Redesigning an antibody against tail protein X

The target was bacterial tail protein X: MIIIASDNDRLDYLVYKHLKSLDNFSLVLELNPHLITKTHLDAGDKVYLPDIAPNIKQESKSKTLW

The starting antibody Fv, with heavy (H:) and light (L:) chains each numbered sequentially, was: VH: QVQLQESGPGLVKPSETLSLTCTVSGGSILGITDFWGWIRQPPGKGLEWIGSILYFGYTEYNPSLKSRVTISVDTSKNQFSLKMNSMTAADTAVYYCARLKYTVVEGGGPKAVSLFDYWGQGTLVTVSS VL: QSALTQPPSVSGAPGQRVAISCTGSSANIGLGSSVHWYQQLPRTAPKLLIYGNSYRASGVPDRFSGSQSGTSASLVITGLQPEDEADYFCQSRDRSLGAWVFGTGTKVTVL

A model of the two together, with the target as the first chain:
Amino acid sequence: MIIIASDNDRLDYLVYKHLKSLDNFSLVLELNPHLITKTHLDAGDKVYLPDIAPNIKQESKSKTLW
Amino acid sequence: QVQLQESGPGLVKPSETLSLTCTVSGGSILGITDFWGWIRQPPGKGLEWIGSILYFGYTEYNPSLKSRVTISVDTSKNQFSLKMNSMTAADTAVYYCARLKYTVVEGGGPKAVSLFDYWGQGTLVTVSS
Amino acid sequence: QSALTQPPSVSGAPGQRVAISCTGSSANIGLGSSVHWYQQLPRTAPKLLIYGNSYRASGVPDRFSGSQSGTSASLVITGLQPEDEADYFCQSRDRSLGAWVFGTGTKVTVL
């Protein structure tokens, strides 16, 4: 799945918005080497997300929104 | 420059829980590309990765230890912690905290790799009655 | 849980070349899994030496070099110096285990 970022987007926010989880975040980093050095994304940046749906969410355990 | 320092008890009784804390200074734990990890080394032996955490709570654990390990983060104190249940003599080791840094290398196109670039001094934990 | 094998020890006289092998599998060397190397001086924490198979960390002399071929990696020290006497560990990601794995370690002795 490919997402197009808006200016000043954060990668962790986009991952949570589309995957409903931050599980597998290390895989997202591996799929997006062009984003490793960016604190905030630029408009038009391509974000490659895995096609993995979470089975069980761990939302009550961690802070997930910024 | 980032510095890491382990703290906690050096002696733990068998069957009890180890609790260690790593304090990060000279940098923030709030980066999304830096994992904060625990590695141990039994005396005279090799290194074993225990687990790693991102500041928002995403964790990865060594499958051989996962059932008795919990790693957590306290962002207000710039700290992360290790709890390991059911300690035995085989768990006697030097425990290190370290930063697992994601970076990019070339070689047929950009590729993300991760590596342990900053390490604490280590703390010896002895499991003995 | 360690899937990376290294010789227990190697030795050489000052000025000589030593090589340390790191043998793994397709799950942990090659095919997207890079090898990193750490130097551990006596009674100190490990220090990053080589990353991404062959890139030297900041401040590491060019007499240290790394390579990877197939499911094996190698660390080479040329112009061996007394201060190179240490333990050396390779490290990679094992994708079948979902774990970071270290090699068994190699003690380098300078004669």
């Amino acid at each position: 799945m490919i997402i197009i970022a808006s200016d000043n987007d954060r990668l962790d926010y986009l991952v949570y918005k589309h995957l409903k989880s931050l599980d597998n975040f290390s895989l997202v980093l591996e799929l997006n080497p062009h984003l490793i050095t960016k604190t905030h994304l630029d408009a038009g940046d391509k974000v490659y997300l895995p096609d993995i749906a979470p089975n069980i969410k761990q939302e009550s355990k961690s802070k997930t929104l910024w | 420059q980032v510095q890491l320092q382990e703290s906690g008890p050096g002696l733990v009784k068998p069957s009890e829980t180890l609790s260690l804390t790593c304090t990060v200074s000279g940098g923030s734990i709030l980066g999304i590309t830096d994992f904060w990890g625990w590695i141990r080394q039994p005396p005279g032996k090799g290194l074993e990765w225990i687990g790693s955490i991102l500041y928002f709570g995403y964790t990865e654990y060594n499958p051989s230890l996962k059932s008795r390990v919990t790693i957590s983060v306290d962002t207000s104190k710039n700290q992360f912690s290790l709890k390991m249940n059911s300690m035995t003599a085989a768990d006697t080791a030097v425990y290190y905290c370290a930063r697992l840094k994601y970076t990019v290398v070339e070689g047929g196109g950009p590729k993300a790799v991760s590596l342990f670039d900053y390490w604490g001094q280590g703390t010896l934990v002895t499991v003995s009655s | 849980q360690s899937a990376l094998t290294q010789p227990p020890s190697v030795s050489g006289a000052p000025g000589q070349r030593v090589a340390i092998s790191c043998t793994g599998s397709s799950a942990n060397i090659g095919l997207g899994s890079s090898v990193h190397w750490y130097q551990q001086l006596p009674r100190t924490a490990p220090k990053l030496l080589i990353y991404g198979n062959s890139y030297r960390a900041s401040g590491v002399p060019d007499r240290f070099s790394g390579s990877q071929s197939g499911t094996s990696a190698s660390l080479v020290i040329t112009g061996l110096q007394p201060e190179d006497e240490a333990d050396y560990f390779c490290q990679s990601r094992d994708r079948s285990l979902g774990a970071w794995v270290f090699g068994t370690g190699t003690k380098v002795t300078v004669l």

All structures and binding effects here are model predictions, and experiments might show something different.

The first round combined H:Leu30→Ser with L:Gly98→Leu, and was predicted to leave the complex about as stable as before. Neither position, in CDR-H1 and CDR-L3 respectively, held a lasting contact with the target before or after. Elsewhere, H:Pro110 lost its contact with the target's Pro33 at no evident cost. The starting design remained the baseline.

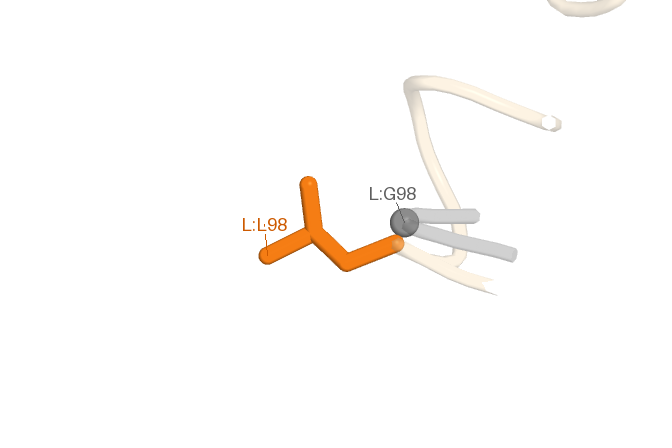
L:Gly98→Leu, with no target residue near enough to draw; in the close-ups, old side chains are gray, new ones orange and target residues blue. Here and below, any dashes link polar atoms that lie close in one sampled model; only those that persist from model to model count as bonds in the text.

Round two paired H:Glu106→Arg with L:Gly98→Leu, and predicted stability again hardly moved. Reversing a charge can matter greatly near a charged partner, but this CDR-H3 position engaged the target with neither side chain. L:Leu98 found no partner either, and both replacements were dropped.

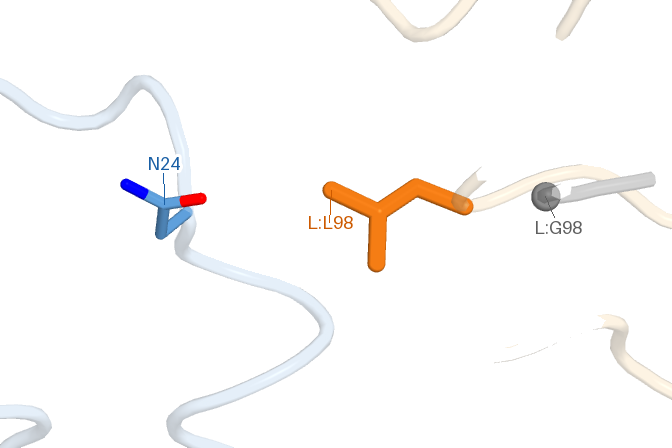
L:Gly98→Leu, shown with the target's Asn24.

H:Thr33→Gly and L:Arg95→Ala came next, and together were predicted to destabilize the complex. In the baseline, H:Thr33 in CDR-H1 rested against the target's Ile36, while L:Arg95 in CDR-L3 formed a salt bridge with its Glu30. The variant could not be placed reliably on the target. Removing a nonpolar contact and a charge pair was a plausible cause, though their shares could not be separated. The baseline stood.

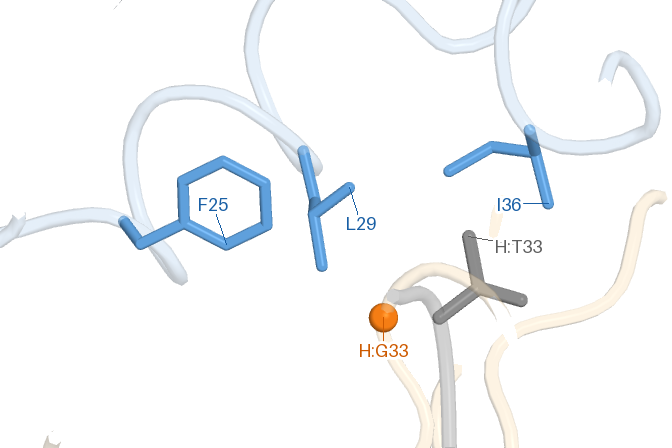
H:Thr33→Gly, laid onto the earlier design's pose, with the target's Phe25, Leu29 and Ile36.

Round four tested L:Gly98→Leu alone, with essentially no change in predicted stability. Like the glycine, the leucine made no persistent contact. A greasy side chain offers little without a surface to bury against, and it was not kept.

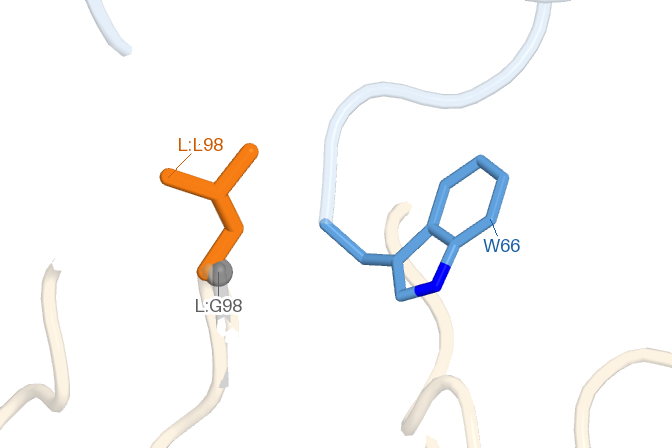
L:Gly98→Leu, with the old binder laid onto the new pose and the target's Trp66 drawn.

In round five, H:Ala112→Leu was predicted to destabilize the complex. The CDR-H3 alanine had sat against Ile36, in a helical part of the target, and with leucine there was no trustworthy pose. Both side chains are nonpolar, so size was the likely problem: a space that suits a methyl group may not take a branched chain. The alanine stayed.

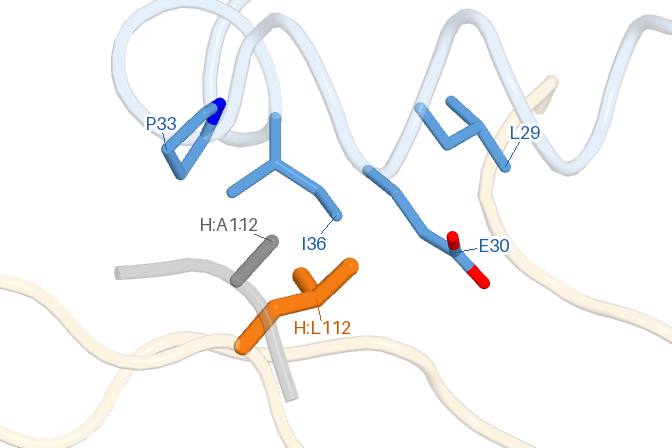
H:Ala112→Leu among the target's Leu29, Glu30, Pro33 and Ile36.

Round six made two CDR-L3 replacements, L:Arg93→Lys and L:Trp100→Thr, which were predicted to stabilize the complex. L:Arg93 had only grazed the target's Glu30, whereas the lysine formed a salt bridge with it. H:Tyr102 also gained a hydrogen bond to that glutamate. L:Trp100 and its threonine successor both stayed off the target. The lysine may have placed its positive charge better, or removing the bulky tryptophan may have let the loops settle differently. Neither was tested alone, and both entered the new baseline.

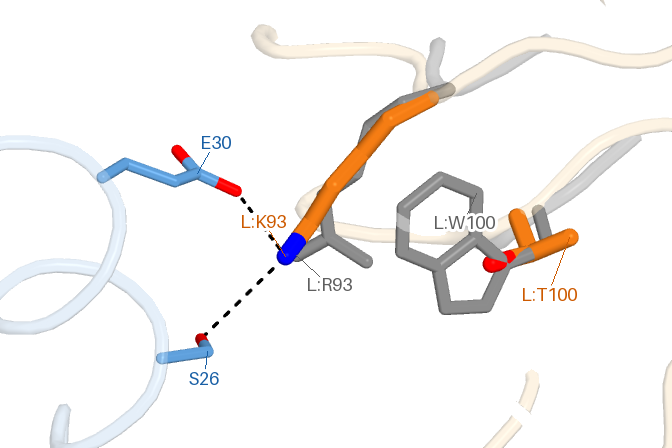
L:Arg93→Lys and L:Trp100→Thr, with the target's Ser26 and Glu30.

On this background, round seven returned to L:Gly98→Leu, and the prediction was a more stable complex. Where glycine had offered nothing, leucine now lay against the target's Asn24 and Leu27 and made a backbone hydrogen bond to its Gln58. H:Tyr58 gave up a hydrogen bond to the target's Ser26. The same replacement had been neutral in round four, which suggests that the neighboring CDR-L3 changes had brought a useful surface within reach. L:Leu98 joined the baseline.

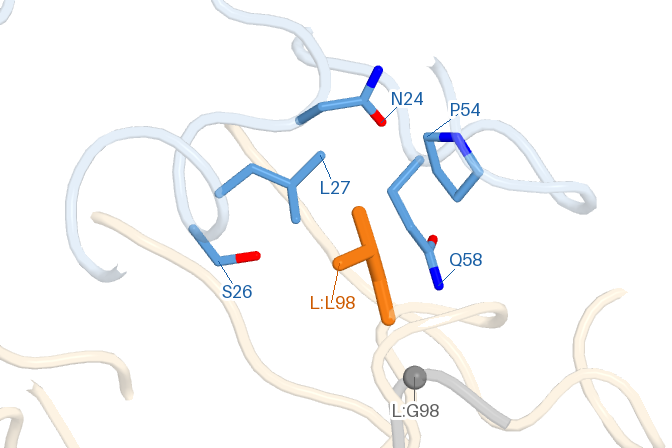
L:Gly98→Leu, with the target's Asn24, Ser26, Leu27, Pro54 and Gln58.

Round eight introduced H:Thr33→Ile and L:Leu98→Gln, a pair predicted to destabilize the complex. The isoleucine kept threonine's contact with the target's Ile36, but the glutamine retained none of leucine's contacts, and H:Ile32 came away from the target's Leu11. A polar amide is a poor match for the target's Leu27, which could explain the loss, although the bulkier H:Ile33 may also have disturbed its neighbor. Neither was adopted.

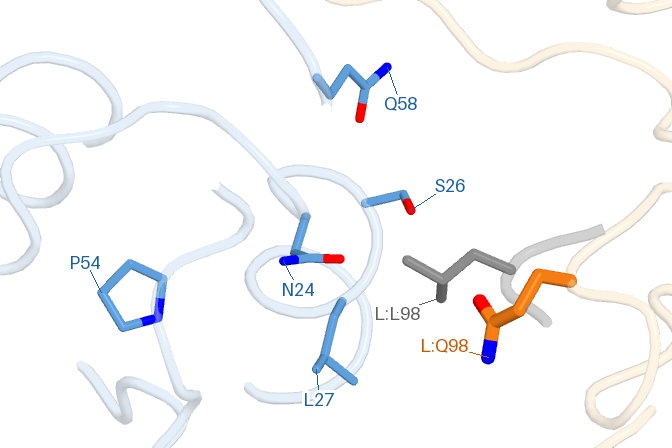
L:Leu98→Gln, with the target's Asn24, Ser26, Leu27, Pro54 and Gln58.

L:Leu97→Gln, in round nine, was predicted to be roughly neutral. This CDR-L3 leucine had touched the target's Ile56, and glutamine let that contact go. Apparently it contributed little, a reminder that a contact visible in a model need not carry weight. The baseline kept leucine.

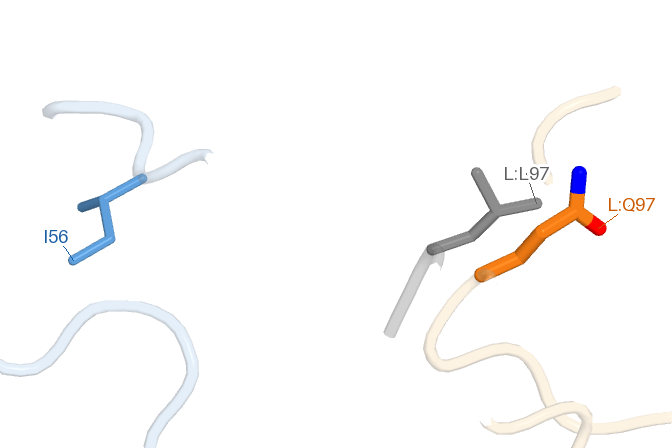
L:Leu97→Gln beside the target's Ile56.

Round ten combined H:Tyr102→Asn with L:Leu98→Val and was predicted to destabilize the complex severely. The CDR-H3 tyrosine had spread across the target's Leu29, Glu30 and Ile36 and hydrogen-bonded to Glu30. Asparagine merely brushed Leu29 and Ile36. The shorter valine lost the contacts of L:Leu98, and H:Ala112 also parted from the target's Ile36. Both replacements reduced reach and nonpolar surface, so either or both could have been responsible. They were discarded.

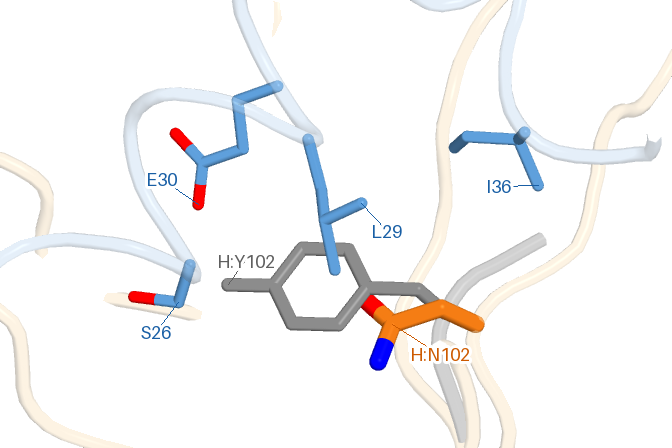
H:Tyr102→Asn, with the target's Ser26, Leu29, Glu30 and Ile36.

A large destabilization was predicted for H:Phe35→Ile in round eleven. The CDR-H1 phenylalanine had leaned on the target's Ser26, and the variant yielded no dependable binding pose. That modest contact hardly explained so large an effect. Perhaps the flat ring also supported the surrounding loops in a way that a branched side chain could not. Phenylalanine was retained.

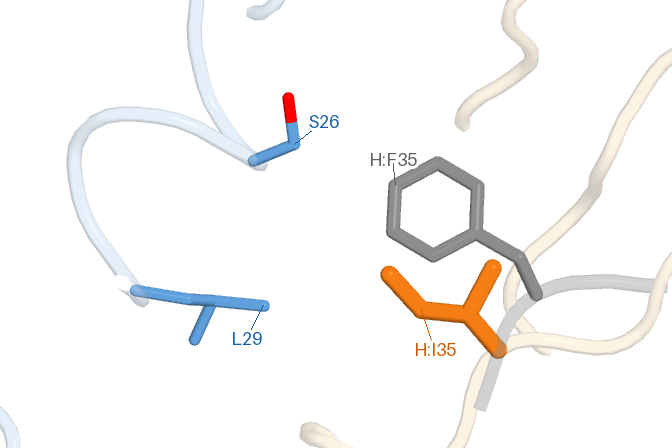
H:Phe35→Ile, with the target's Ser26 and Leu29.

Round twelve tried H:Phe56→Ser in CDR-H2, which was predicted to stabilize the complex. Phenylalanine had contacted the target's Leu22 and Phe25. Serine kept the Leu22 contact, and its backbone hydrogen-bonded to that of the target's Lys63. Around it, H:Leu54 and H:Tyr58 both gained contact with Leu22, and H:Tyr102 with the target's Ser26. In exchange, H:Tyr58 left the target's Phe25, and the hydrogen bonds from H:Tyr55 to its Arg10 and from H:Tyr102 to its Glu30 disappeared. The smaller residue seemed to let CDR-H2 close around Leu22, and it became part of the baseline.

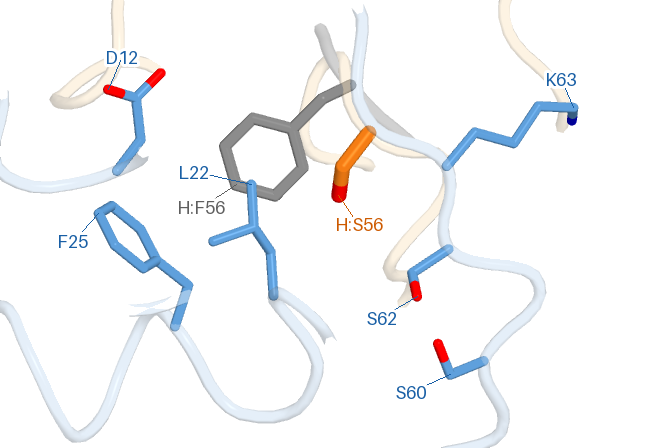
H:Phe56→Ser, with the target's Asp12, Leu22, Phe25, Ser60, Ser62 and Lys63.

In round thirteen, H:Ser56→Phe together with L:Ser33→Leu was predicted to destabilize the complex sharply. The ring regained the target's Phe25, and several older contacts of H:Tyr55 and H:Tyr58 returned, but the backbone bond to the target's Lys63 vanished. H:Leu54 lost the target's Leu22, H:Ile32 its Asp12 and H:Tyr102 its Ser26. Neither L:Ser33 nor L:Leu33, in CDR-L1, engaged the target. Undoing the previous gain probably accounted for some of the drop, but the contacts did not explain its full size. The baseline was unchanged.

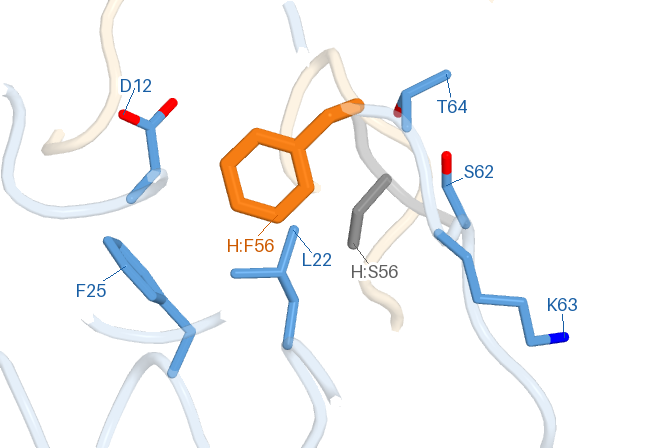
H:Ser56→Phe, with the target's Asp12, Leu22, Phe25, Ser62, Lys63 and Thr64.

Round fourteen paired H:Leu54→Ala with H:Ser56→Phe, and the complex was predicted to be less stable. H:Leu54 had bridged the target's Leu22 and Phe25, and alanine reached neither. H:Phe56 touched both but lacked the backbone bond to the target's Lys63. H:Tyr58 also slipped off Leu22, while H:Tyr55 recovered its bond to the target's Arg10. Shrinking a neighbor evidently did not make the ring worthwhile, and the pair was set aside.

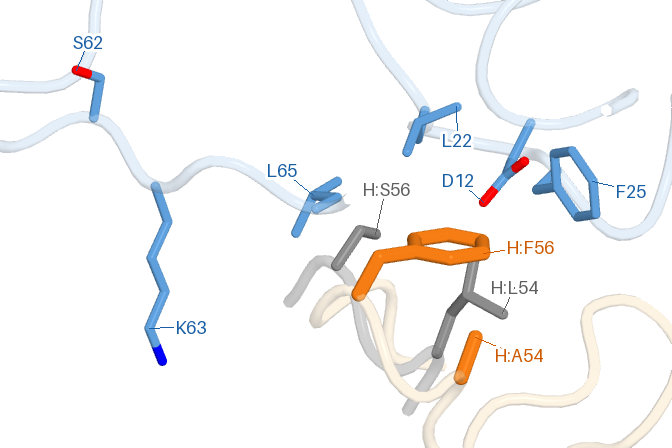
H:Ser56→Phe and H:Leu54→Ala, with the target's Asp12, Leu22, Phe25, Ser62, Lys63 and Leu65.

H:Glu60→Ser, the sole replacement in round fifteen, was predicted to destabilize the complex greatly. The CDR-H2 glutamate had hydrogen-bonded to the target's Ser26. Serine made no stable contact, and the binder shifted on the target. Although serine can form hydrogen bonds, it lacks glutamate's length and charge, so the carboxylate may have been anchoring the pose. Glutamate stayed.

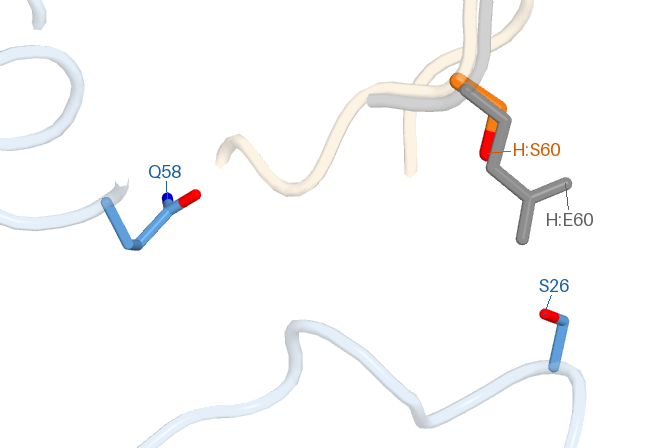
H:Glu60→Ser, with the target's Ser26 and Gln58.

Round sixteen brought together H:Leu30→Ser and H:Ser56→Phe, and destabilization was predicted. The H:Leu30 site again stayed clear of the target. This time H:Phe56 touched the target's Leu22 and Phe25 while keeping the backbone bond to its Lys63, and some earlier tyrosine contacts returned. Yet H:Leu54 and H:Tyr58 both lost Leu22, and H:Ile32 lost Phe25. The backbone bond alone therefore seemed unlikely to explain serine's advantage. The more consistent feature was that H:Leu54 met Leu22 with serine nearby, and did so in none of the phenylalanine variants. The baseline held.

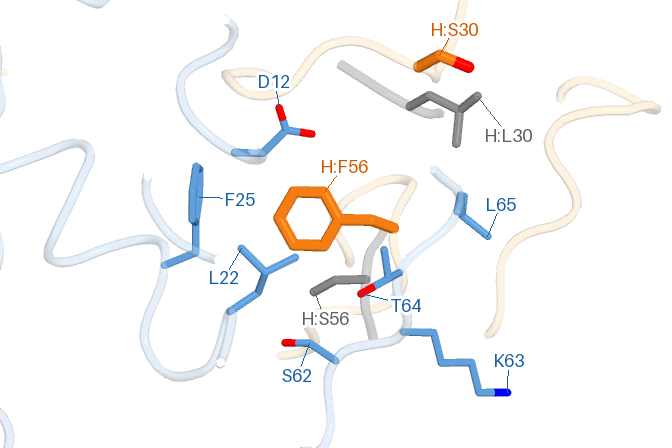
H:Ser56→Phe and H:Leu30→Ser, with the target's Asp12, Leu22, Phe25, Ser62, Lys63, Thr64 and Leu65.

Round seventeen made H:Leu54→Arg and H:Gly57→Tyr, which were predicted to destabilize the complex heavily. The leucine had nestled against the target's Leu22 and Phe25, and the glycine had just skimmed its Lys61. No convincing pose emerged for the variant. A charge in a nonpolar patch and a large ring in place of a flexible glycine were both plausible culprits, and neither replacement was kept.

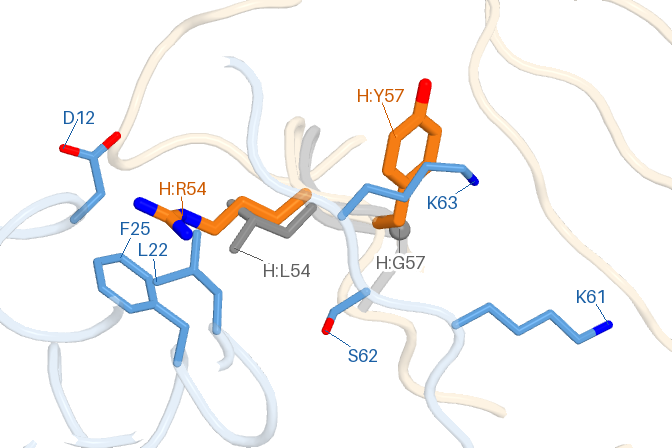
H:Gly57→Tyr and H:Leu54→Arg, laid onto the earlier design's pose, with the target's Asp12, Leu22, Phe25, Lys61, Ser62 and Lys63.

In round eighteen, H:Thr103→Val left predicted stability about the same. These similarly shaped side chains both made only glancing contact with the target's Ile36, so trading a hydroxyl for a methyl in CDR-H3 probably buried little extra surface. H:Ala112 lost a contact with the target's Glu30, and the threonine remained.

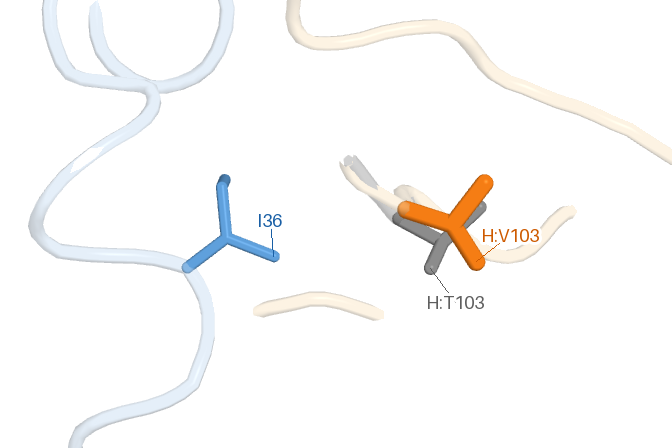
H:Thr103→Val beside the target's Ile36.

The best design was thus the baseline from round twelve, carrying H:Phe56→Ser, L:Arg93→Lys, L:Gly98→Leu and L:Trp100→Thr. It was predicted to form a much more stable complex than the starting antibody, with moderate confidence in the modelled interface.

Its sequence was: VH: QVQLQESGPGLVKPSETLSLTCTVSGGSILGITDFWGWIRQPPGKGLEWIGSILYSGYTEYNPSLKSRVTISVDTSKNQFSLKMNSMTAADTAVYYCARLKYTVVEGGGPKAVSLFDYWGQGTLVTVSS VL: QSALTQPPSVSGAPGQRVAISCTGSSANIGLGSSVHWYQQLPRTAPKLLIYGNSYRASGVPDRFSGSQSGTSASLVITGLQPEDEADYFCQSKDRSLLATVFGTGTKVTVL

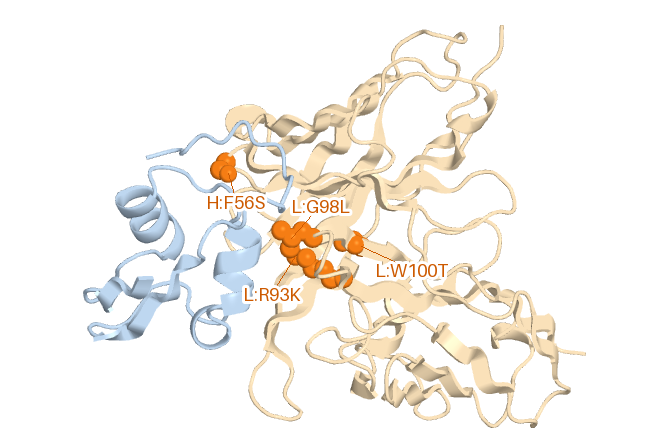
The whole final complex, with the target pale blue, the binder pale orange and the side chains that differ from the start as orange spheres.

Overall, the predictions favored a binder that covered the target's Leu22 and Phe25 with a nonpolar side chain, H:Leu54, and left room beside it with the small H:Ser56. At the target's Ser26, they favored the long hydrogen-bond acceptor H:Glu60 and the aromatic H:Phe35. The target's Glu30 was matched by the positive charge of L:Lys93, adopted together with L:Thr100, and only on that background did L:Leu98 pay off against the target's Leu27. Along the helical surface of the target's Leu29, Glu30, Pro33 and Ile36, the preferred design kept the broad ring of H:Tyr102, the compact contacts of H:Thr33 and H:Val104, and a small H:Ala112.

The clearest things the predictions advised against were adding bulk in place of H:Ala112 or H:Ser56, shortening H:Glu60 and trading the ring of H:Phe35 for a branched chain. Paired replacements also cautioned, less directly, against shrinking or charging H:Leu54, enlarging H:Gly57, cutting back H:Tyr102, stripping H:Thr33 and L:Arg95, and making L:Leu98 shorter or polar.